A tryptophan on a β-strand marked this site on the NAD(+) diphosphatase of an unclassified Marinobacterium, surrounded by arginines and by loops bearing phenylalanine and proline. The binder was a 119-residue nanobody, numbered here sequentially rather than by an antibody scheme. All structures and binding effects below were computed, not measured.

Target sequence: MKLLLAHGNRLLAFDPGRQMEFDRIGVASIVDSETEIERFTVLPGVSLIRLSVAPEDSKVVDLRAELQNSDAERFQMLSRAQQLLSWRVNHQFCGRCGTEKRFGSTEMVLICPSCTHHAYPRISPCIITLVEDGDRILLAHNARFDENRFSTLAGFVEAGESVEQAVAREIKEEAGVDIGEFRYFKSQAWPFPDSLMLAFFAQYQGGELQPDGVEITEARWFTRDELNSVTLPPKFSISRQLIDDWVNRSS

Starting nanobody, the first baseline: QVKLEESGGGLVQAGRSLRLSCAASEHWHSIEEMGWFRQAPGKERESVAVIDSEGGETSYADSVKGRFTISRDNAKKTLYLQMNSLKPEDTAVYYCAAAFWGDDFYSSWGQGTQVTVSS

The predicted pose of the binder on its target:
Amino acid sequence: MKLLLAHGNRLLAFDPGRQMEFDRIGVASIVDSETEIERFTVLPGVSLIRLSVAPEDSKVVDLRAELQNSDAERFQMLSRAQQLLSWRVNHQFCGRCGTEKRFGSTEMVLICPSCTHHAYPRISPCIITLVEDGDRILLAHNARFDENRFSTLAGFVEAGESVEQAVAREIKEEAGVDIGEFRYFKSQAWPFPDSLMLAFFAQYQGGELQPDGVEITEARWFTRDELNSVTLPPKFSISRQLIDDWVNRSS
Amino acid sequence: QVKLEESGGGLVQAGRSLRLSCAASEHWHSIEEMGWFRQAPGKERESVAVIDSEGGETSYADSVKGRFTISRDNAKKTLYLQMNSLKPEDTAVYYCAAAFWGDDFYSSWGQGTQVTVSS
């Protein structure tokens, strides 16, 4: 049984070694039992304990750093723990009647005891798309990026949309181009606070580059050689993984 | 483009304090998380302290916990790092950075400010 500790909306770690995972004996040695608010299952054999007071020797986890240095199993555990924690904290009260919700008995759901409204964990899908045209790809500079940084096009799926519609809409809105075929590359949980990042390759089909001028300040086609002239996303970013996958294909 | 401008660096004796400031010129309300990072000569850049925008939750590197405090002022659109009990090993260029809603990386960085701690 692995036990994770949290206070407020954050996971906790302890020195030495930024220890985050404990057994029952370990928890008893560092946590006053009167401070436990609740606990819930994150995964089979993994539970999260919410505390009313952070233990004196604890520190708040830098989750972005922990995720960057995690293998796939740890990435899933920490991402799920944080997304469930955020969900429990942010959906504590019923949106219909204001009554504090309780965990359901058989699945991960919060149920209002007054009006029976159900709230399941919130997951916000975000598409990330690399548009290809032969030996070149489309990258964009977002108004919020530092100078000379270019990345893939991204946006959240809107209410009523399929993923396919969101991909086409974002590319058209942000860069002014039409796409044809596209294919799924991979996805990644992103617990800040509740994103699911969905990555695609898409084929350019037509249209002239027309960045929207508000969010996207520049859109450009890049050959492999031209990628050296700009700052790309860091290697752990799913946007960078799309770019690196394309760069490494047999020409 | 977001411009992050650090200030407050300089030369300081060990055991003394400094406060760094980072002014954000645009897009303050779109920032999901901000942080201070540092890079000493010949070393990799490391995270020092981070603060999120919603809850004001903070996280610190082991080497600075209890000595450094990160904070933000929404009215001034400014991030701060209060550095107390400075040590020679704190000598580095300090960078401000921001991650925005929808980003899986820090996409905006300041130019850096030098902090030098003499013994």
């Amino acid at each position: 049984m692995k036990l994770l500790l949290a206070h407020g909306n954050r996971l906790l770690a302890f020195d030495p070694g930024r220890q985050m995972e404990f057994d029952r004996i370990g928890v008893a040695s560092i946590v006053d039992s009167e401070t436990e608010i609740e606990r819930f299952t994150v995964l089979p054999g993994v539970s999260l304990i919410r505390l009313s007071v952070a233990p004196e020797d604890s520190k708040v986890v830098d989750l972005r750093a922990e995720l960057q240095n995690s293998d796939a199993e740890r990435f899933q555990m920490l991402s799920r723990a944080q997304q469930l924690l955020s969900w429990r904290v942010n959906h504590q009260f019923c949106g219909r009647c204001g009554t504090e919700k309780r965990f359901g008995s058989t699945e991960m759901v919060l149920i209002c005891p007054s009006c029976t409204h159900h709230a399941y964990p919130r997951i916000s899908p975000c598409i990330i798309t690399l548009v290809e045209d032969g030996d070149r790809i489309l990258l964009a500079h977002n108004a919020r990026f530092d100078e000379n940084r270019f990345s893939t096009l991204a946006g959240f799926v809107e209410a009523g949309e399929s993923v396919e519609q969101a991909v086409a809409r974002e590319i058209k809105e942000e860069a002014g181009v039409d796409i044809g075929e596209f294919r799924y590359f991979k996805s990644q949980a992103w617990p800040f606070p509740d994103s699911l990042m969905l990555a695609f390759f898409a084929q350019y089909q037509g249209g002239e580059l027309q960045p929207d001028g508000v969010e996207i300040t520049e859109a450009r086609w890049f050959t492999r050689d031209e990628l050296n002239s700009v700052t790309l996303p860091p290697k752990f970013s799913i946007s960078r993984q799309l770019i690196d996958d394309w760069v490494n294909r047999s020409s | 483009q977001v411009k992050l401008e650090e200030s407050g660096g300089g030369l300081v004796q060990a055991g003394r304090s400094l406060r760094l400031s980072c002014a954000a010129s645009e897009h303050w309300h779109s920032i999901e998380e901000m942080g201070w990072f540092r890079q000493a000569p010949g070393k990799e850049r490391e995270s020092v302290a981070v603060i999120d925008s919603e809850g004001g939750e903070t996280s610190y590197a082991d080497s600075v916990k209890g000595r450094f405090t990160i904070s933000r002022d929404n009215a001034k659109k400014t991030l701060y790092l209060q550095m107390n009990s400075l040590k020679p090993e704190d000598t580095a260029v300090y960078y401000c950075a921001a991650a925005f809603w929808g980003d899986d990386f820090y996409s905006s960085w300041g130019q850096g400010t030098q902090v030098t701690v003499s013994s």

## Variant 1: D52Q

With D52Q, predicted binding came out stronger than for the starting design. The CDR2 aspartate had only grazed target R10, whereas glutamine packed against it, probably helped by its longer reach. D52Q was carried forward.

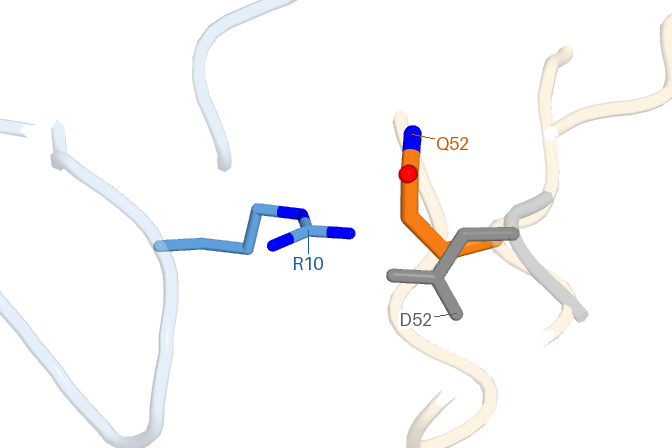
D52Q beside target R10, with the old side chain in gray, the new one in orange and the target in blue. The close-ups each come from a single predicted structure, whose polar contacts are dashed; a bond that most other predictions lack is treated as absent in the text.

## Variant 2: H27Y

The H27Y variant's modelled grip was tighter than before. The CDR1 histidine had rested on target R144; tyrosine instead met target A143 and hydrogen-bonded to the V214 backbone. That apparently outweighed a lost backbone hydrogen bond between binder Q1 and target A143. H27Y joined the baseline.

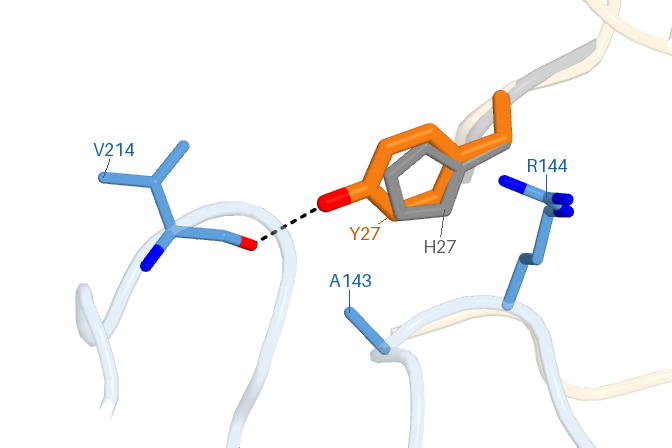
H27Y with target A143, R144 and V214.

## Variant 3: F100W

Once F100W was made, binding was predicted to be far poorer. Either CDR3 ring lay against target R144, but binder Y27, Y106 and W109 lost contacts with target A143, R64 and D146, respectively. The bulkier indole may have displaced its neighbours, and F100 stayed.

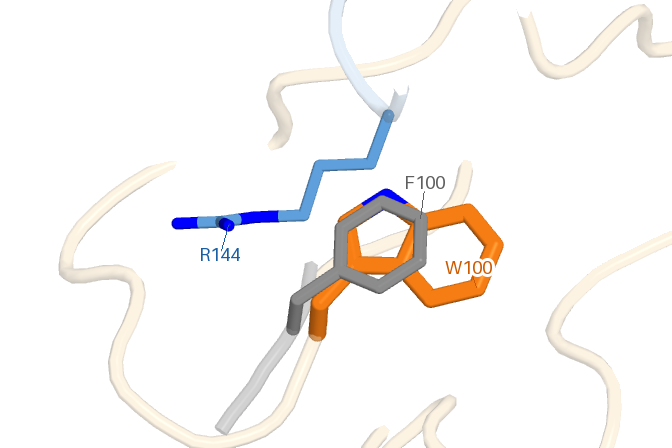
F100W beside target R144.

## Variant 4: S59W+S107N+S108R

With S59W+S107N+S108R in place, the binder fell far below the baseline in predicted binding. In CDR2, S59 had hydrogen-bonded to the backbone of target V60 and D62. In CDR3, S107 had fitted against target F145, D146 and R149, while S108 only brushed that loop. Larger side chains may have crowded these spots, but no reliable pose emerged to show it. The serines were retained.

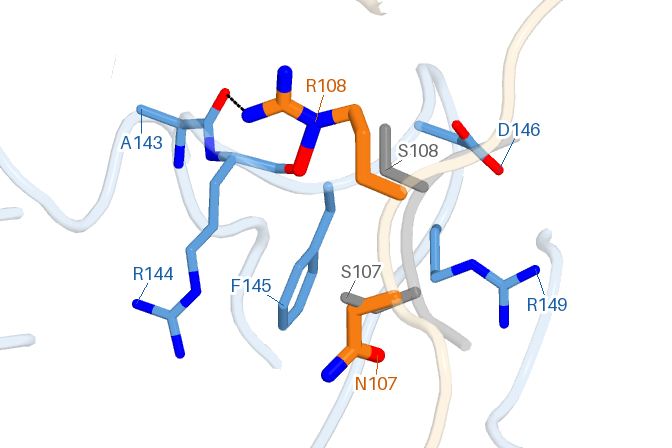
S107N and S108R near target R144, F145, D146 and R149.

## Variant 5: E57D+F100D+S108F

The next change was E57D+F100D+S108F, and the computed outcome was a steep decline. It shortened the CDR2 residue touching target R10, removed the ring lying on target R144 and enlarged a marginal CDR3 contact. The resulting complex was too uncertain to separate these effects, and the baseline stood.

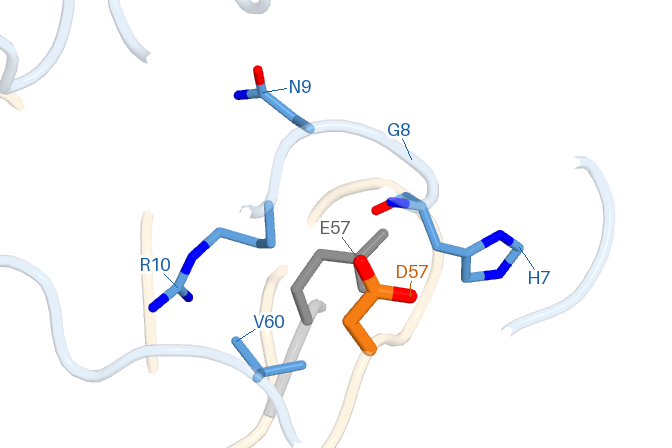
E57D near target N9, R10 and V60.

## Variant 6: G102L+D104A+F105H

The G102L+D104A+F105H variant was expected to bind far less tightly than the baseline. In CDR3, G102 had skimmed target F156 and M197, while D104 had lain against target W190 and M197 and hydrogen-bonded to S237 and the I238 backbone. Binder F105 had covered target R149, P233, P234 and F236. Alanine cannot make side-chain hydrogen bonds and histidine is more polar than phenylalanine, but without a dependable pose the cause stayed open. None was kept.

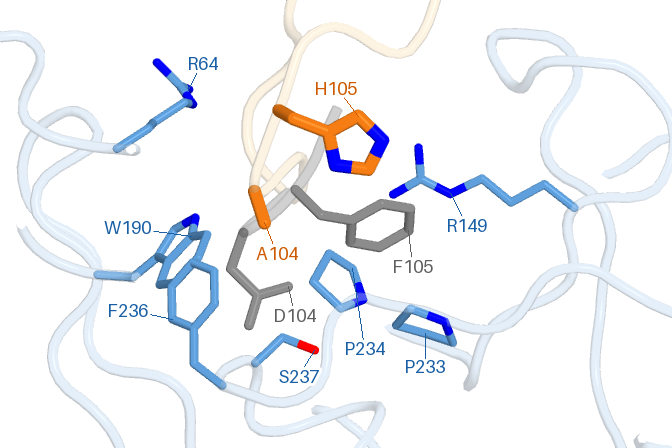
D104A and F105H among target W190, P233, P234, F236 and S237.

## Variant 7: S59G+D104N+F105M

With S59G+D104N+F105M, computed binding came out far weaker, and the binder could not be placed reliably. Glycine removed the hydroxyl facing the backbone of target V60 and D62, asparagine removed the charge beside target S237, and methionine replaced the ring on the target's prolines. Any of these could have mattered, and all were dropped.

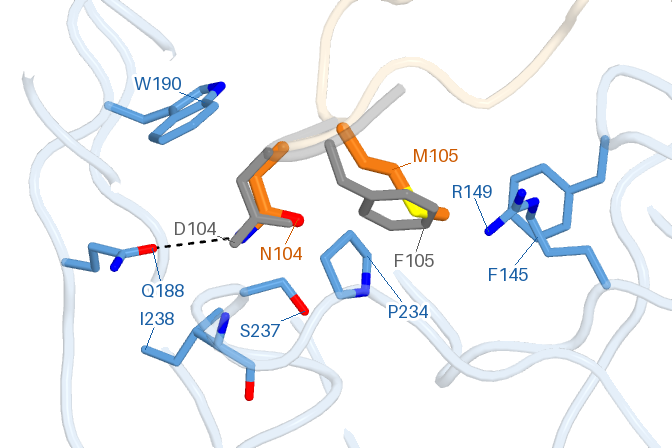
D104N and F105M with target Q188, W190, P234 and S237.

## Variant 8: Y27H+D103E+D104P

The Y27H+D103E+D104P variant's predicted grip was far looser, with no trustworthy pose. It gave up the tyrosine reaching target V214 and lengthened the CDR3 acid paired with target R144. Proline could both restrict the loop and abolish the hydrogen bonds from position 104, making it a plausible culprit. The baseline was unchanged.

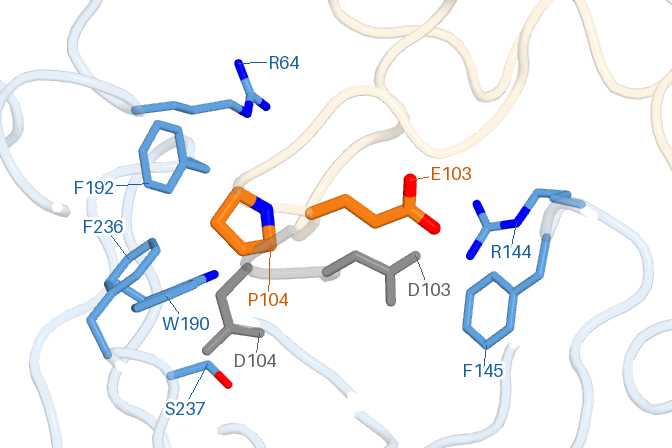
D103E and D104P near target R144, W190 and S237.

## Variant 9: E33V+F105G+Y106V

Once E33V+F105G+Y106V was made, modelled binding was much poorer. Target R64 had formed a salt bridge with CDR1 E33 and leaned on CDR3 Y106. Both partners were replaced, along with the ring covering target P233 and P234. No convincing complex was found, the losses could not be told apart, and the variant was discarded.

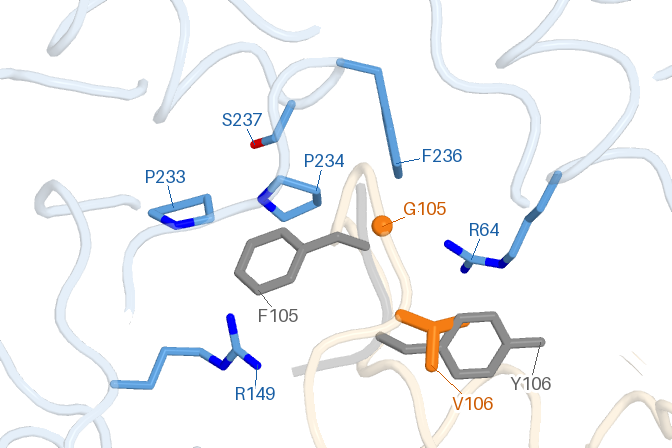
F105G and Y106V laid onto the earlier pose, near target R64, P233 and P234.

## Variant 10: F105Y

With F105Y alone, the binder was predicted to underperform the baseline by a wide margin. One added hydroxyl left it without a well-defined pose. The largely nonpolar patch at target P233, P234 and F236 may have offered that group neither room nor a partner. F105 remained.

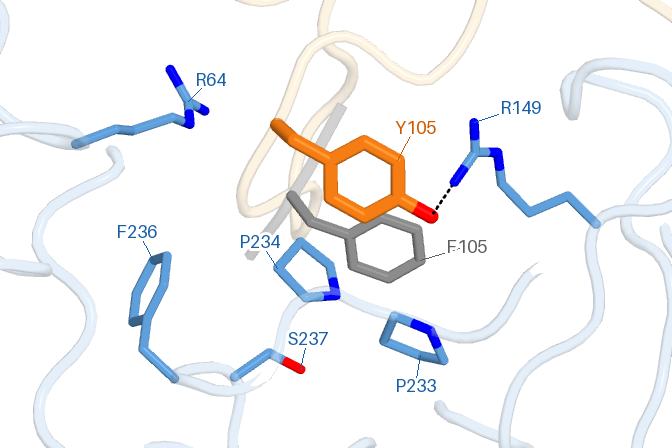
F105Y with target R149, P233, P234 and F236.

## Variant 11: Y27H+Q52D+D103E

The binder next received Y27H+Q52D+D103E, and predicted binding was essentially unchanged. The two reversions returned H27 to target R144 and gave D52 a salt bridge with target R10. Binder E103 preserved the links to target R144 and W190 and added a backbone hydrogen bond to R64. Binder D104 and S108 gained hydrogen bonds to target Q188 and the R144 backbone, while binder W109 lost its bond to target D146.

D103E may thus have offset the reversions, which also cast more suspicion on D104P in variant 8. The baseline was kept.

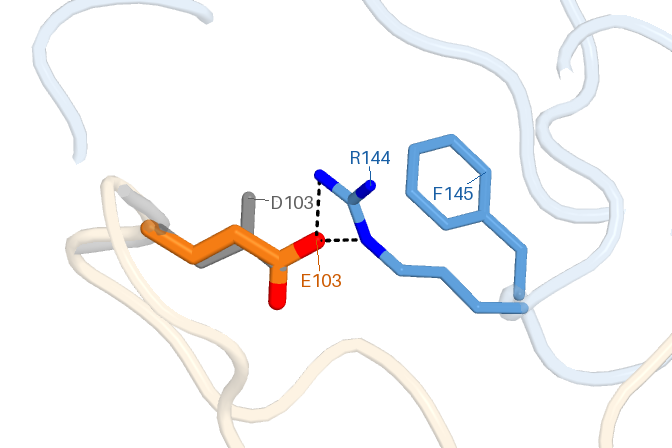
D103E beside target R144 and F145.

## Variant 12: E33A

The E33A variant was expected to bind far more weakly, and its position on the target was uncertain. Binder E33 had sat near the like-charged target D62, but had also packed and paired with target R64. That salt bridge appeared to be worth more than any relief from repulsion, so E33 stayed.

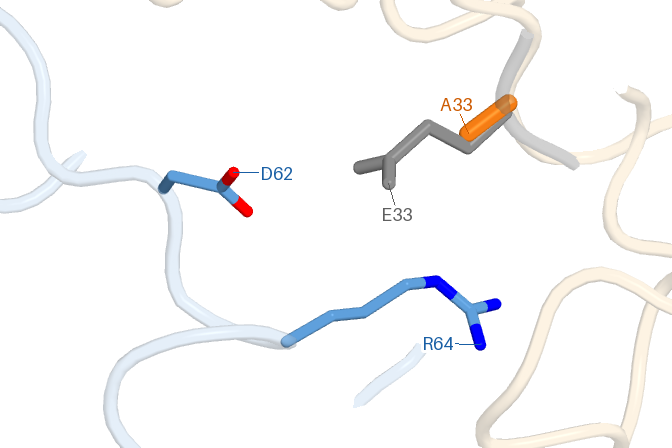
E33A laid onto the earlier pose, with target D62 and R64.

## Variant 13: D103W+D104Q+S108V

With D103W+D104Q+S108V, predicted binding came out stronger than for the baseline. W103 traded the aspartate's salt bridge to target R144 and backbone hydrogen bond to W190 for packing against target F145, S151 and A154. Q104 held on to target W190, M197 and the I238 backbone, and hydrogen-bonded to Q188 in place of S237. V108 settled against target D146.

Nearby, binder F105 shifted from target R149 to F145, and binder S107 gained a hydrogen bond to the target R144 backbone. Burying more nonpolar surface may explain the gain, though no single mutation could be credited. All three entered the baseline.

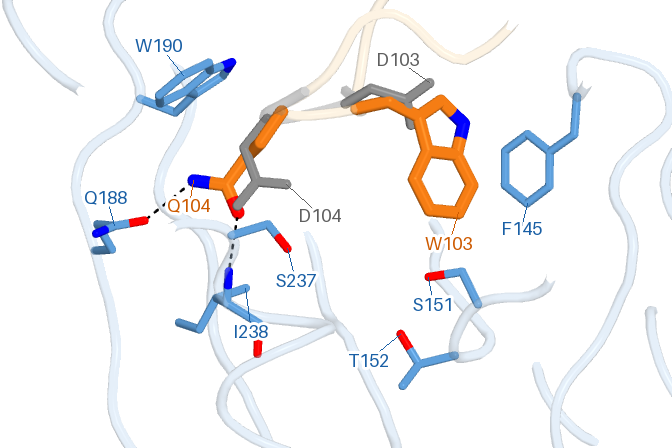
D103W and D104Q among target F145, S151, Q188, W190 and I238.

## Variant 14: F105L

The F105L variant's computed grip was far looser than before. Leucine kept target P234 and picked up R149 but lost F145 and P233, and a new backbone hydrogen bond from binder W103 to target R64 did not compensate. A flat ring probably spanned this patch better than a branched chain, and F105 was retained.

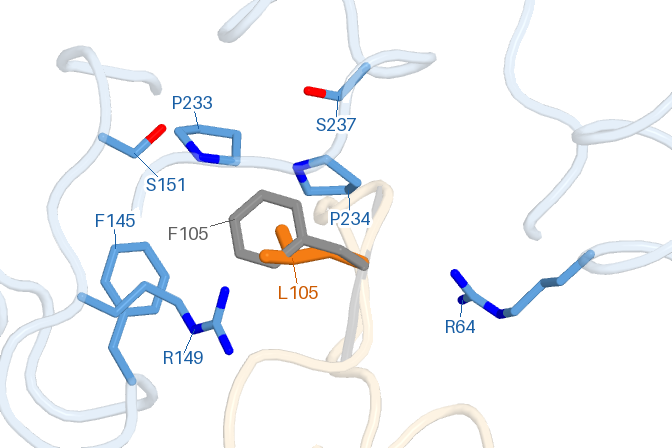
F105L with target F145, R149, P233 and P234.

## Variant 15: Y27W

When Y27W was made, binding was predicted to be comparable. Tryptophan still lay against target A143 and R144, and exchanged the hydrogen bond to V214 for packing, seemingly an even trade. The baseline kept Y27.

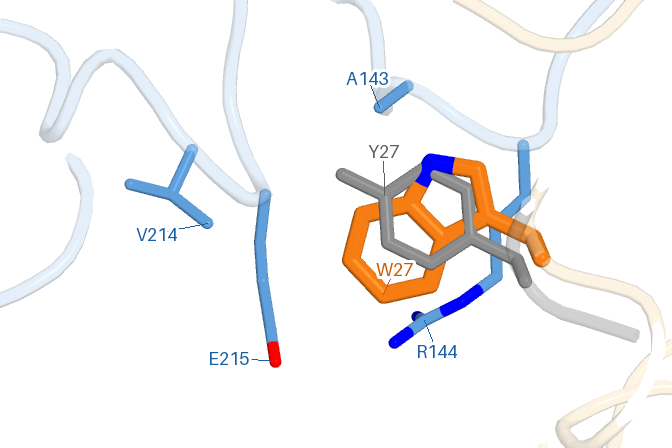
Y27W near target A143, R144 and V214.

## Variant 16: S107M

With S107M in place, the binder fell far short of the baseline in predicted binding and had no credible pose. Serine had nestled against target F145, hydrogen-bonded to the R144 backbone, and used its own backbone to bond with target D146 and R149. Methionine, longer and lacking a hydroxyl, probably disrupted this close fit and was rejected.

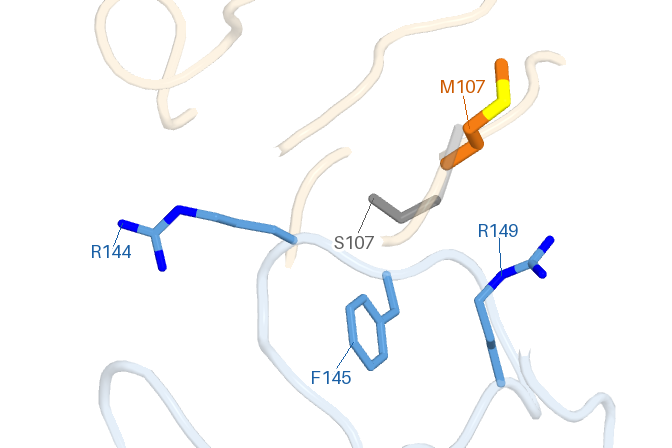
S107M laid onto the earlier pose, beside target R144, F145 and R149.

## What the predictions favored

The best design carried H27Y+D52Q+D103W+D104Q+S108V. It had a confidently modelled interface and was predicted to bind far better than the start.

Final sequence: QVKLEESGGGLVQAGRSLRLSCAASEYWHSIEEMGWFRQAPGKERESVAVIQSEGGETSYADSVKGRFTISRDNAKKTLYLQMNSLKPEDTAVYYCAAAFWGWQFYSVWGQGTQVTVSS

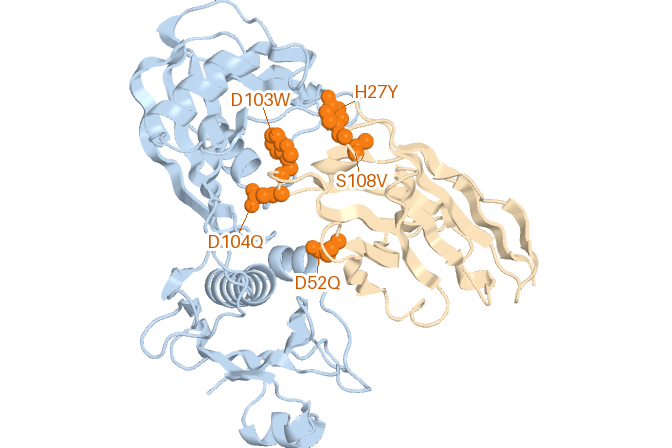
The final complex, with the target pale blue, the binder pale orange and the side chains that differ from the start as orange spheres.

The predictions favored an interface carried mainly by CDR3. They preferred phenylalanine at binder position 100, against target R144, and at 105, against target F145, P233 and P234, with a small serine at 107 beside the target backbone. As a group, they also favored a large aromatic at binder position 103, a glutamine at 104 reaching target Q188 and W190, and valine at 108.

In CDR1, they favored an acid at 33 facing target R64 and tyrosine or tryptophan at 27. Glutamine at binder position 52 helped when introduced, although its packing on target R10 was absent from the final interface. The clearest things to avoid were extra bulk at 100 or 107, loss of the acid at 33, and even conservative replacements of binder F105.